# Fitting a minibinder to an OmpR/PhoB-type domain

A tyrosine stands on one helix of the target, an OmpR/PhoB-type domain-containing protein. Along the same helix lie a valine and a leucine, with arginines toward either end. An 85-residue minibinder meets this surface with its helices 3 and 4.

Target sequence: MLSNFPFVSGANVTVYPESHELLIAGKSVHCTPALFRLLTVLLKNYCATVSYNSLLDVGDRPLLAREQNLLKVQISYLRRLLKNSRAQLEIKNVYDTGYQARPRR

Starting binder: NNLTKKEFKEVLAQIAQVIADFKELGKKKARKAFEALVNKLGKEDKEMIKEAYYRMEDMAEDDDEEAFKEVRSNVINVVRAIAAQ

All structures and outcomes here are computed, and no experiment backs them. Each trial mutates the incumbent, the best design so far, and is compared with it. Mutations are always in the binder.

## Helix 1, away from the interface

Binder F8 makes no steady contact with the target. Is the F8A variant predicted to be a stronger binder than the starting design, or a weaker one?

A stronger one, and it becomes the incumbent. A8 makes no steady contact either, so the contacts do not explain the gain.

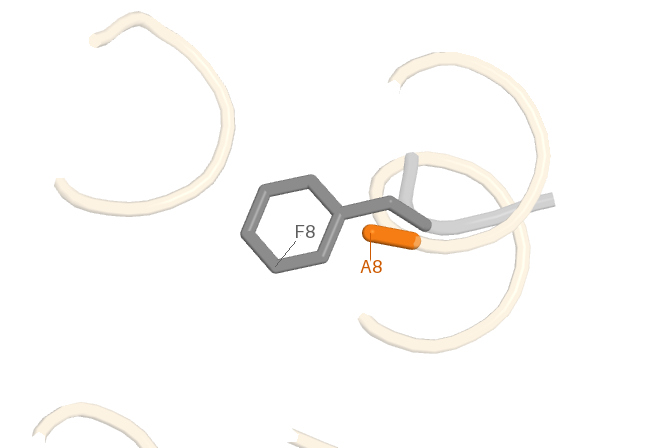
F8A, with no target residue near enough to draw; close-ups show the old side chain in gray, the new one in orange and target residues in blue. Throughout, dashed lines are the polar contacts of just the one model drawn; some don't hold up in repeat predictions, and the text doesn't count them.

## Around target V73 and Y77

Binder V71, on helix 4, rests against target V73. If we introduce V71I, does predicted binding go down?

Yes, it drops, and V71 stays. Isoleucine keeps the V73 contact and also reaches target S76. Its extra carbon may crowd a spot that valine already fills: touching more of the target need not mean fitting it better.

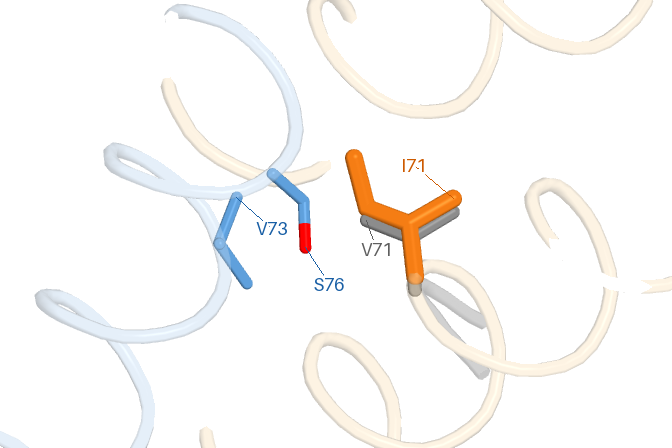
V71I beside target V73 and S76.

Binder D58, on helix 3, lies against target Y77, hydrogen-bonds to it and shares a backbone hydrogen bond with target R80. Does D58M, combined with V71I at the V73 contact, compromise predicted recognition of the target?

Yes, severely: the model cannot place the binder with confidence. V71I alone did less harm, which implicates D58M or the combination. Methionine lacks the carboxylate that suits a tyrosine hydroxyl.

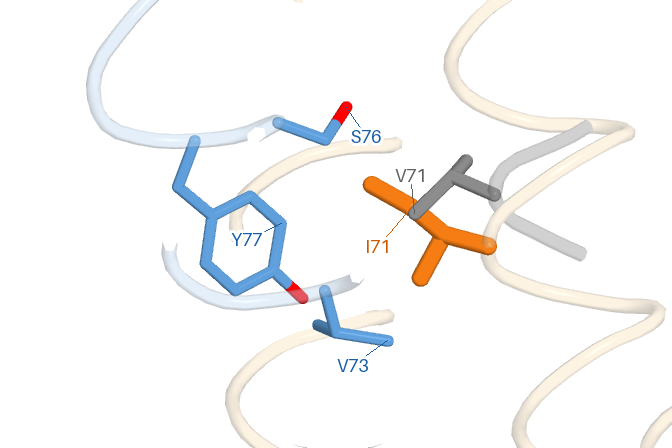
V71I with target V73, S76 and Y77.

The next trial again changes D58, the partner of target Y77 and R80, along with binder V78, which sits against target N69 and L70. If the binder carried D58E and V78I, would its predicted binding get stronger?

No, it would weaken sharply, leaving no reliable arrangement of the complex. Glutamate keeps the charge but holds it farther out, perhaps spoiling the bond to Y77. Neither mutation is tested alone, so the blame cannot be assigned.

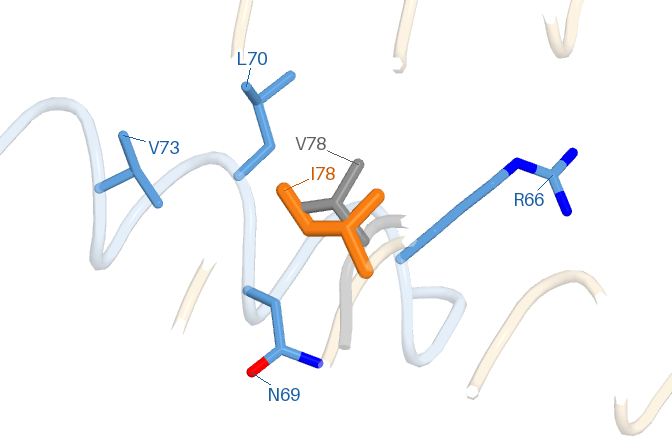
V78I near target R66, N69, L70 and V73.

## Facing target L70 and R66

Binder A52, on helix 3, only grazes target L70 and V73. With A52P, is the binder predicted to become less sticky toward the target?

Yes, much less, and its placement becomes uncertain. Proline lacks the backbone NH that a helix needs, so it probably distorts helix 3 as well as changing the local fit.

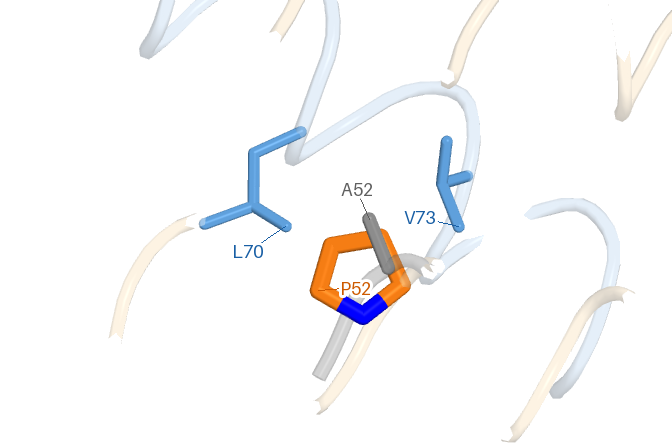
A52P overlaid on the incumbent's pose, with target L70 and V73.

A52H puts a polar ring where alanine brushes target L70 and V73. Which better describes this variant in the model, stronger than the incumbent or weaker?

Far weaker, with no dependable docking. The likely reason is space: a side chain that scarcely touches the target can still have little room to grow.

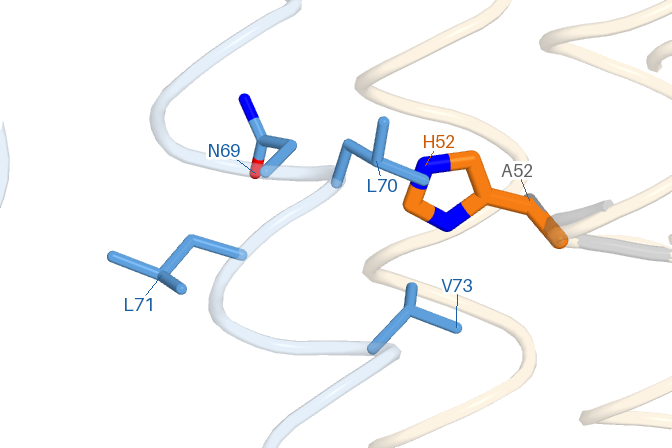
A52H overlaid on the incumbent's pose, with target N69, L70, L71 and V73.

A52L enlarges that same lightly touching alanine, while V78A trims the valine resting on target N69 and L70. If we introduce both, does predicted binding go down?

Yes, steeply, and no trustworthy complex emerges. Leucine may crowd position 52, alanine may leave a hollow at 78, or both. Bulk added on one helix evidently does not make up for bulk removed from the other here.

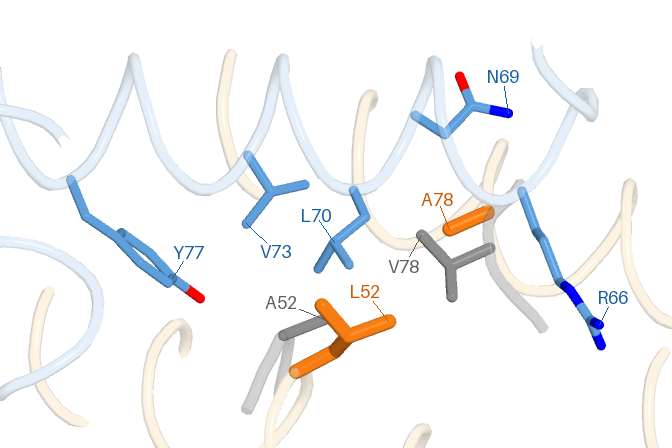
A52L and V78A with target R66, N69, L70, V73 and Y77.

Binder Q85, the chain's last residue, hydrogen-bonds to target R66. Does Q85R compromise predicted recognition?

Yes, badly; the model no longer settles on a binding mode. Glutamine can accept a hydrogen bond from arginine, whereas another arginine cannot and brings a like charge, which plausibly explains the loss.

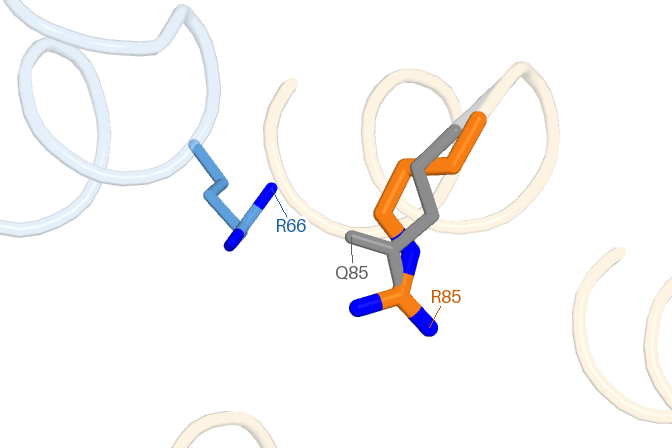
Q85R overlaid on the incumbent's pose, beside target R66.

Back at binder A52, with its slight contact to target L70 and V73, would A52Y make predicted binding stronger?

No, it would weaken greatly, again without a credible pose. Every replacement tried here fares badly, suggesting that this position needs a small residue that also suits a helix.

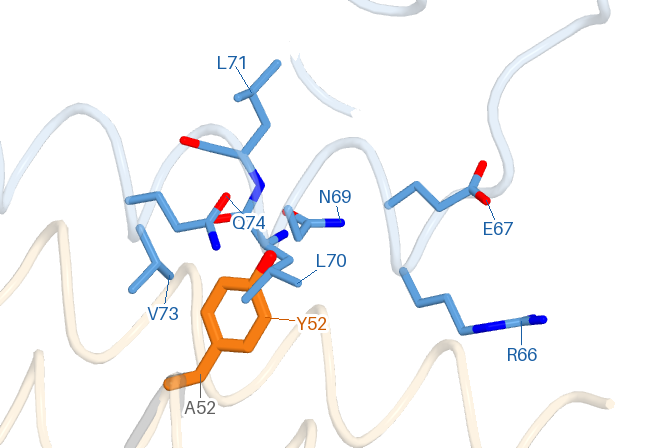
A52Y overlaid on the incumbent's pose, among target residues including L70, V73 and Q74.

Binder I82, on helix 4, leans on target R66. With I82R, is the binder expected to become less sticky?

Yes, far less, and the model is unsure where it sits. Isoleucine can cover the hydrocarbon stem of R66, while arginine, as at position 85, probably brings repulsion. The incumbent still carries only F8A.

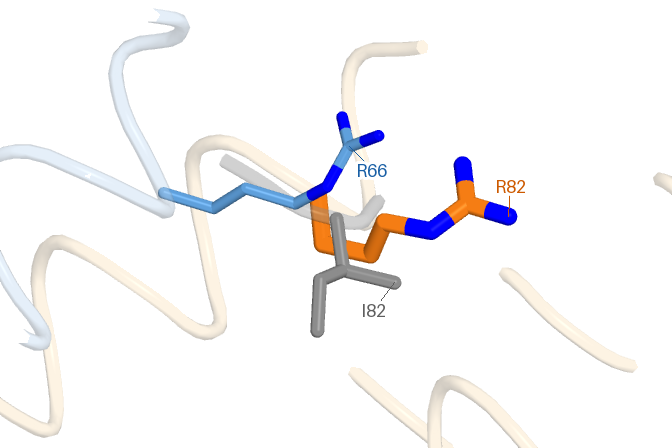
I82R overlaid on the incumbent's pose, beside target R66.

## The flanks of target Y77

Binder R55, on helix 3, lies across target V73 and Y77. Is the R55Y variant predicted to bind more strongly than the incumbent, or more weakly?

Far more strongly, and it becomes the incumbent. Y55 keeps those contacts, extends to target T32, L35 and Q74, and hydrogen-bonds to T32. Binder E51 also gains a hydrogen bond to Q74. A rigid ring with a polar tip probably suits this greasy, polar-edged patch better than a flexible, charged chain.

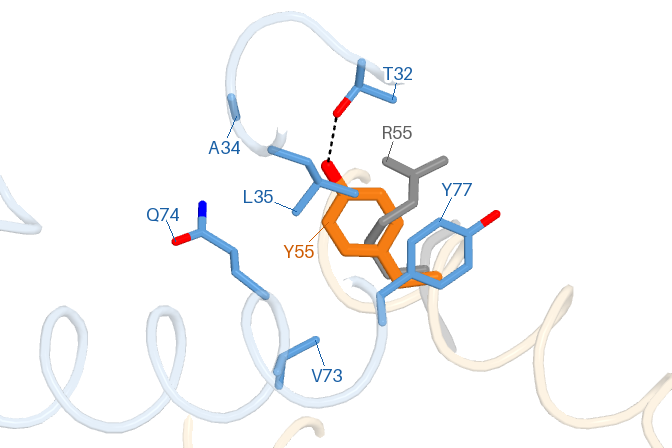
R55Y among target T32, A34, L35, V73, Q74 and Y77.

In the new incumbent, binder M59 nestles against target S76, Y77 and R80. If we introduce M59Q, does predicted binding go down?

Yes, a long way, so M59 stays. Glutamine only skims R80, and binder V71 loses its contacts with target V73 and S76. The two side chains are similar in length, so methionine's nonpolar character is probably what counts.

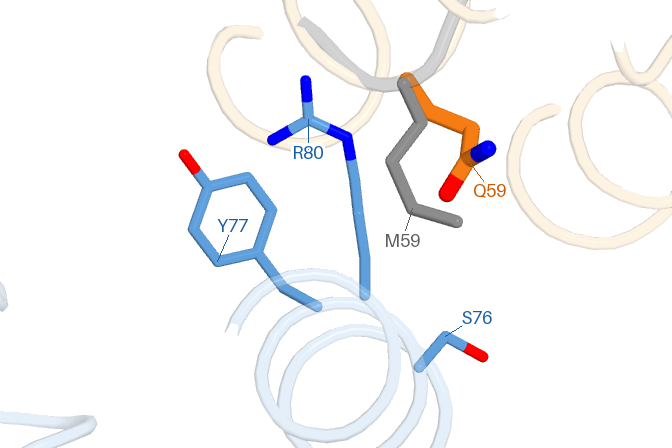
M59Q beside target S76, Y77 and R80.

## Helix 4 and its neighbors on helix 3

Binder A67 has no steady target contact, while binder V78 rests on target N69 and L70. Do A67E and V78I together compromise predicted recognition?

No, recognition improves, and both are carried forward. E67 hydrogen-bonds to target S76, I78 keeps valine's partners, and binder N77 gains a hydrogen bond to N69. Binder D64 loses a salt bridge to target K83, and binder V71 no longer touches S76. The new hydrogen bonds may outweigh these losses, but neither mutation can take the credit alone. V78I was also part of an earlier losing pair, so its partner mutation or the surrounding design matters.

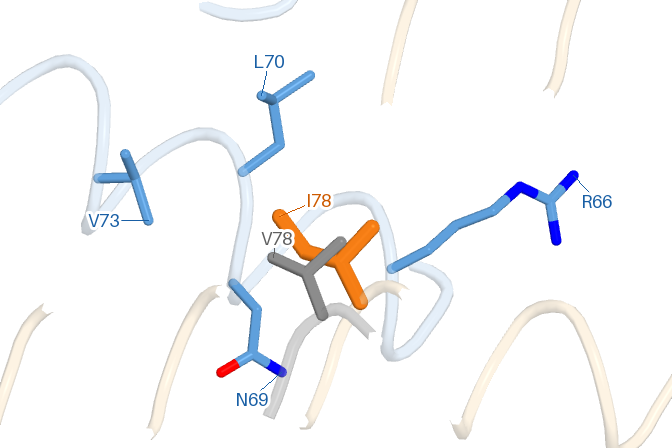
V78I with target R66, N69, L70 and V73.

Binder E51, on helix 3, hydrogen-bonds to target Q74. If the binder carried E51N, would predicted binding get stronger?

No, it would weaken markedly, and E51 is kept. Asparagine makes no steady target contact, and binder Y55 loses touch with Q74 too. The shorter, neutral side chain probably cannot span the gap, and its neighbor's fit seems to suffer with it.

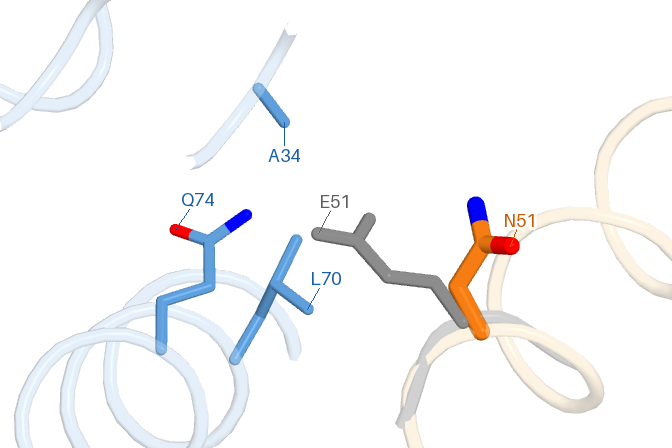
E51N near target A34, L70 and Q74.

Binder N74, on helix 4, lies against target K72. With N74L, does the modelled binder become less sticky?

No, it is about equally sticky, and the incumbent stands. Leucine touches both K72 and target V73. However, binder V71 loses V73, and the hydrogen bonds from binder E67 to target S76 and binder N77 to target N69 disappear. The gains and losses may simply cancel.

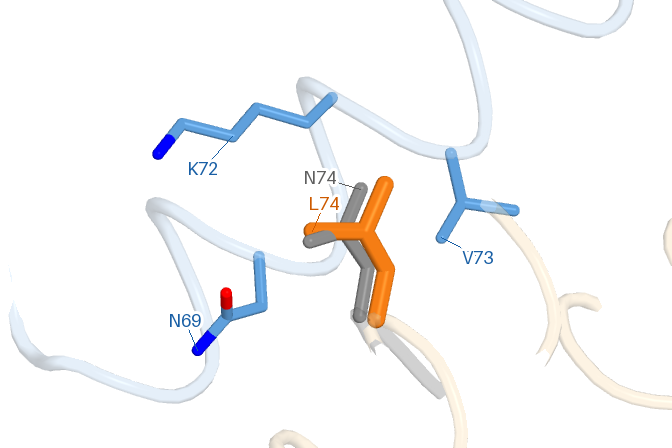
N74L with target N69, K72 and V73.

Binder M48 covers target R66 and L70, and binder N77 touches and hydrogen-bonds to target N69. Is a variant with M48Q and N77Q predicted to be stronger or weaker than the incumbent?

Weaker, so neither is kept. Q48 retains L70 but not R66, and Q77 touches N69 without the hydrogen bond. Added polarity at 48 or added length at 77 could each be responsible.

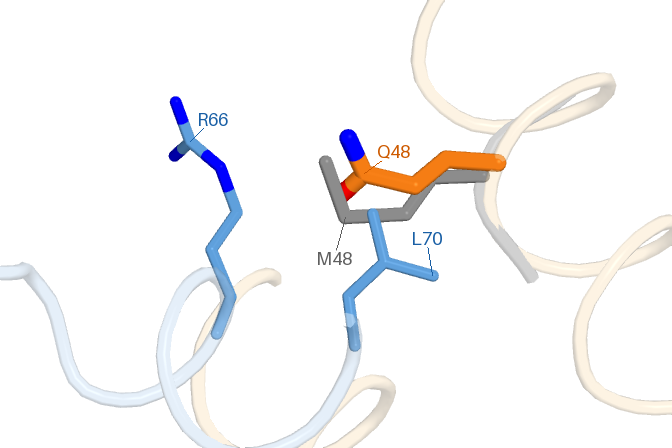
M48Q beside target R66 and L70.

Binder I78 sits against target N69 and L70. If we introduce I78Y, does predicted binding go down?

Yes, heavily, and I78 stays. Tyrosine keeps L70 but trades N69 for target R66. Binder M48 loses R66, binder E51 and Y55 both lose target Q74, and E51 now touches target T32. Such widespread changes suggest that the ring is too large and shifts the binder on the target.

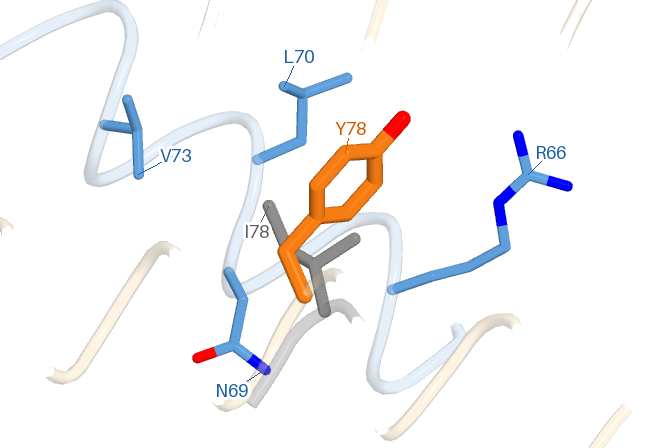
I78Y among target R66, N69, L70 and V73.

## The polar contacts at target Y77 and N69

Binder D58 still touches target Y77 and has its hydrogen bonds to Y77 and R80, while binder N77 bonds to target N69. Do D58Y and N77E together compromise predicted recognition?

Yes, recognition suffers, and the incumbent remains. Y58 rests on Y77 and R80 and hydrogen-bonds to target N84, but aspartate's bonds are gone. E77 touches N69 without bonding to it. Binder M59 gives up Y77 and gains a backbone hydrogen bond with R80, while binder E67 swaps target S76 for a salt bridge to R80. The new contacts apparently fail to repay the lost ones, though the two mutations cannot be separated.

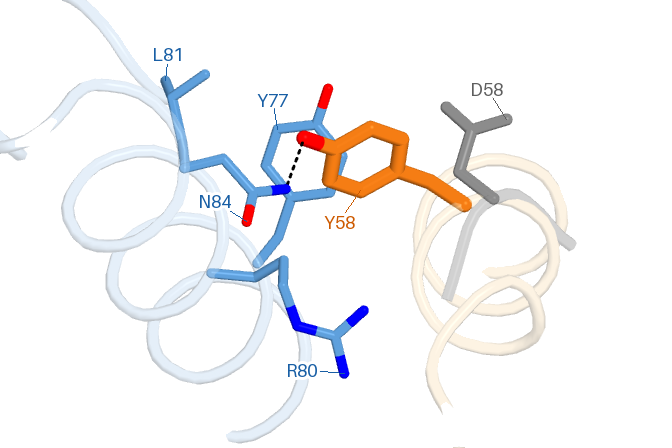
D58Y with target Y77, R80, L81 and N84.

## What this target wants

The best design carries F8A, R55Y, A67E and V78I. It is predicted to bind far better than the start, with a confidently modelled interface.

Final binder: NNLTKKEAKEVLAQIAQVIADFKELGKKKARKAFEALVNKLGKEDKEMIKEAYYYMEDMAEDDDEEEFKEVRSNVINIVRAIAAQ

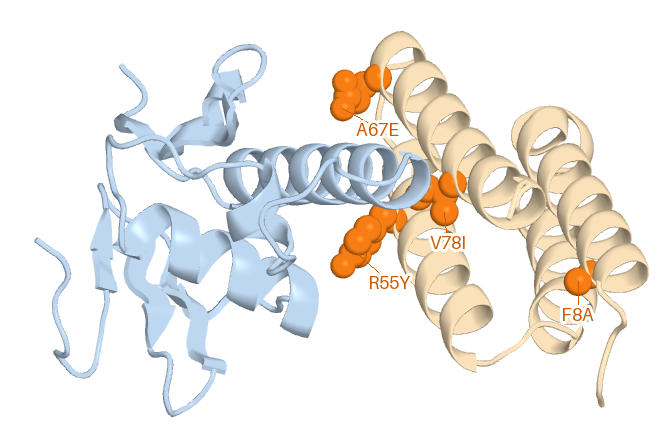
The final complex, with the target in pale blue, the binder in pale orange and the side chains that differ from the start as orange spheres.

The predictions favor a nonpolar center around target L70, V73 and Y77. Binder position 55 does best with tyrosine, which fills the patch between target L35, V73 and Y77 and bonds to T32. Methionine suits 59, valine suits 71, and 78 takes a medium, branched side chain. M48 and A81 cover the end of the site near target R66, although M48 was changed only in a pair and A81 never.

Around that center, the predictions favor polar side chains with the right reach, most clearly binder E51 for target Q74. Binder D58 for target Y77, E67 for S76 and N77 for N69 are supported only by paired mutations, and the salt bridge from binder D62 to target R80 is untested. Position 74 accepts asparagine or leucine.

They disfavor proline or bulk at binder position 52, tyrosine at 78, glutamine at 59, and arginine at 82 or 85, near target R66.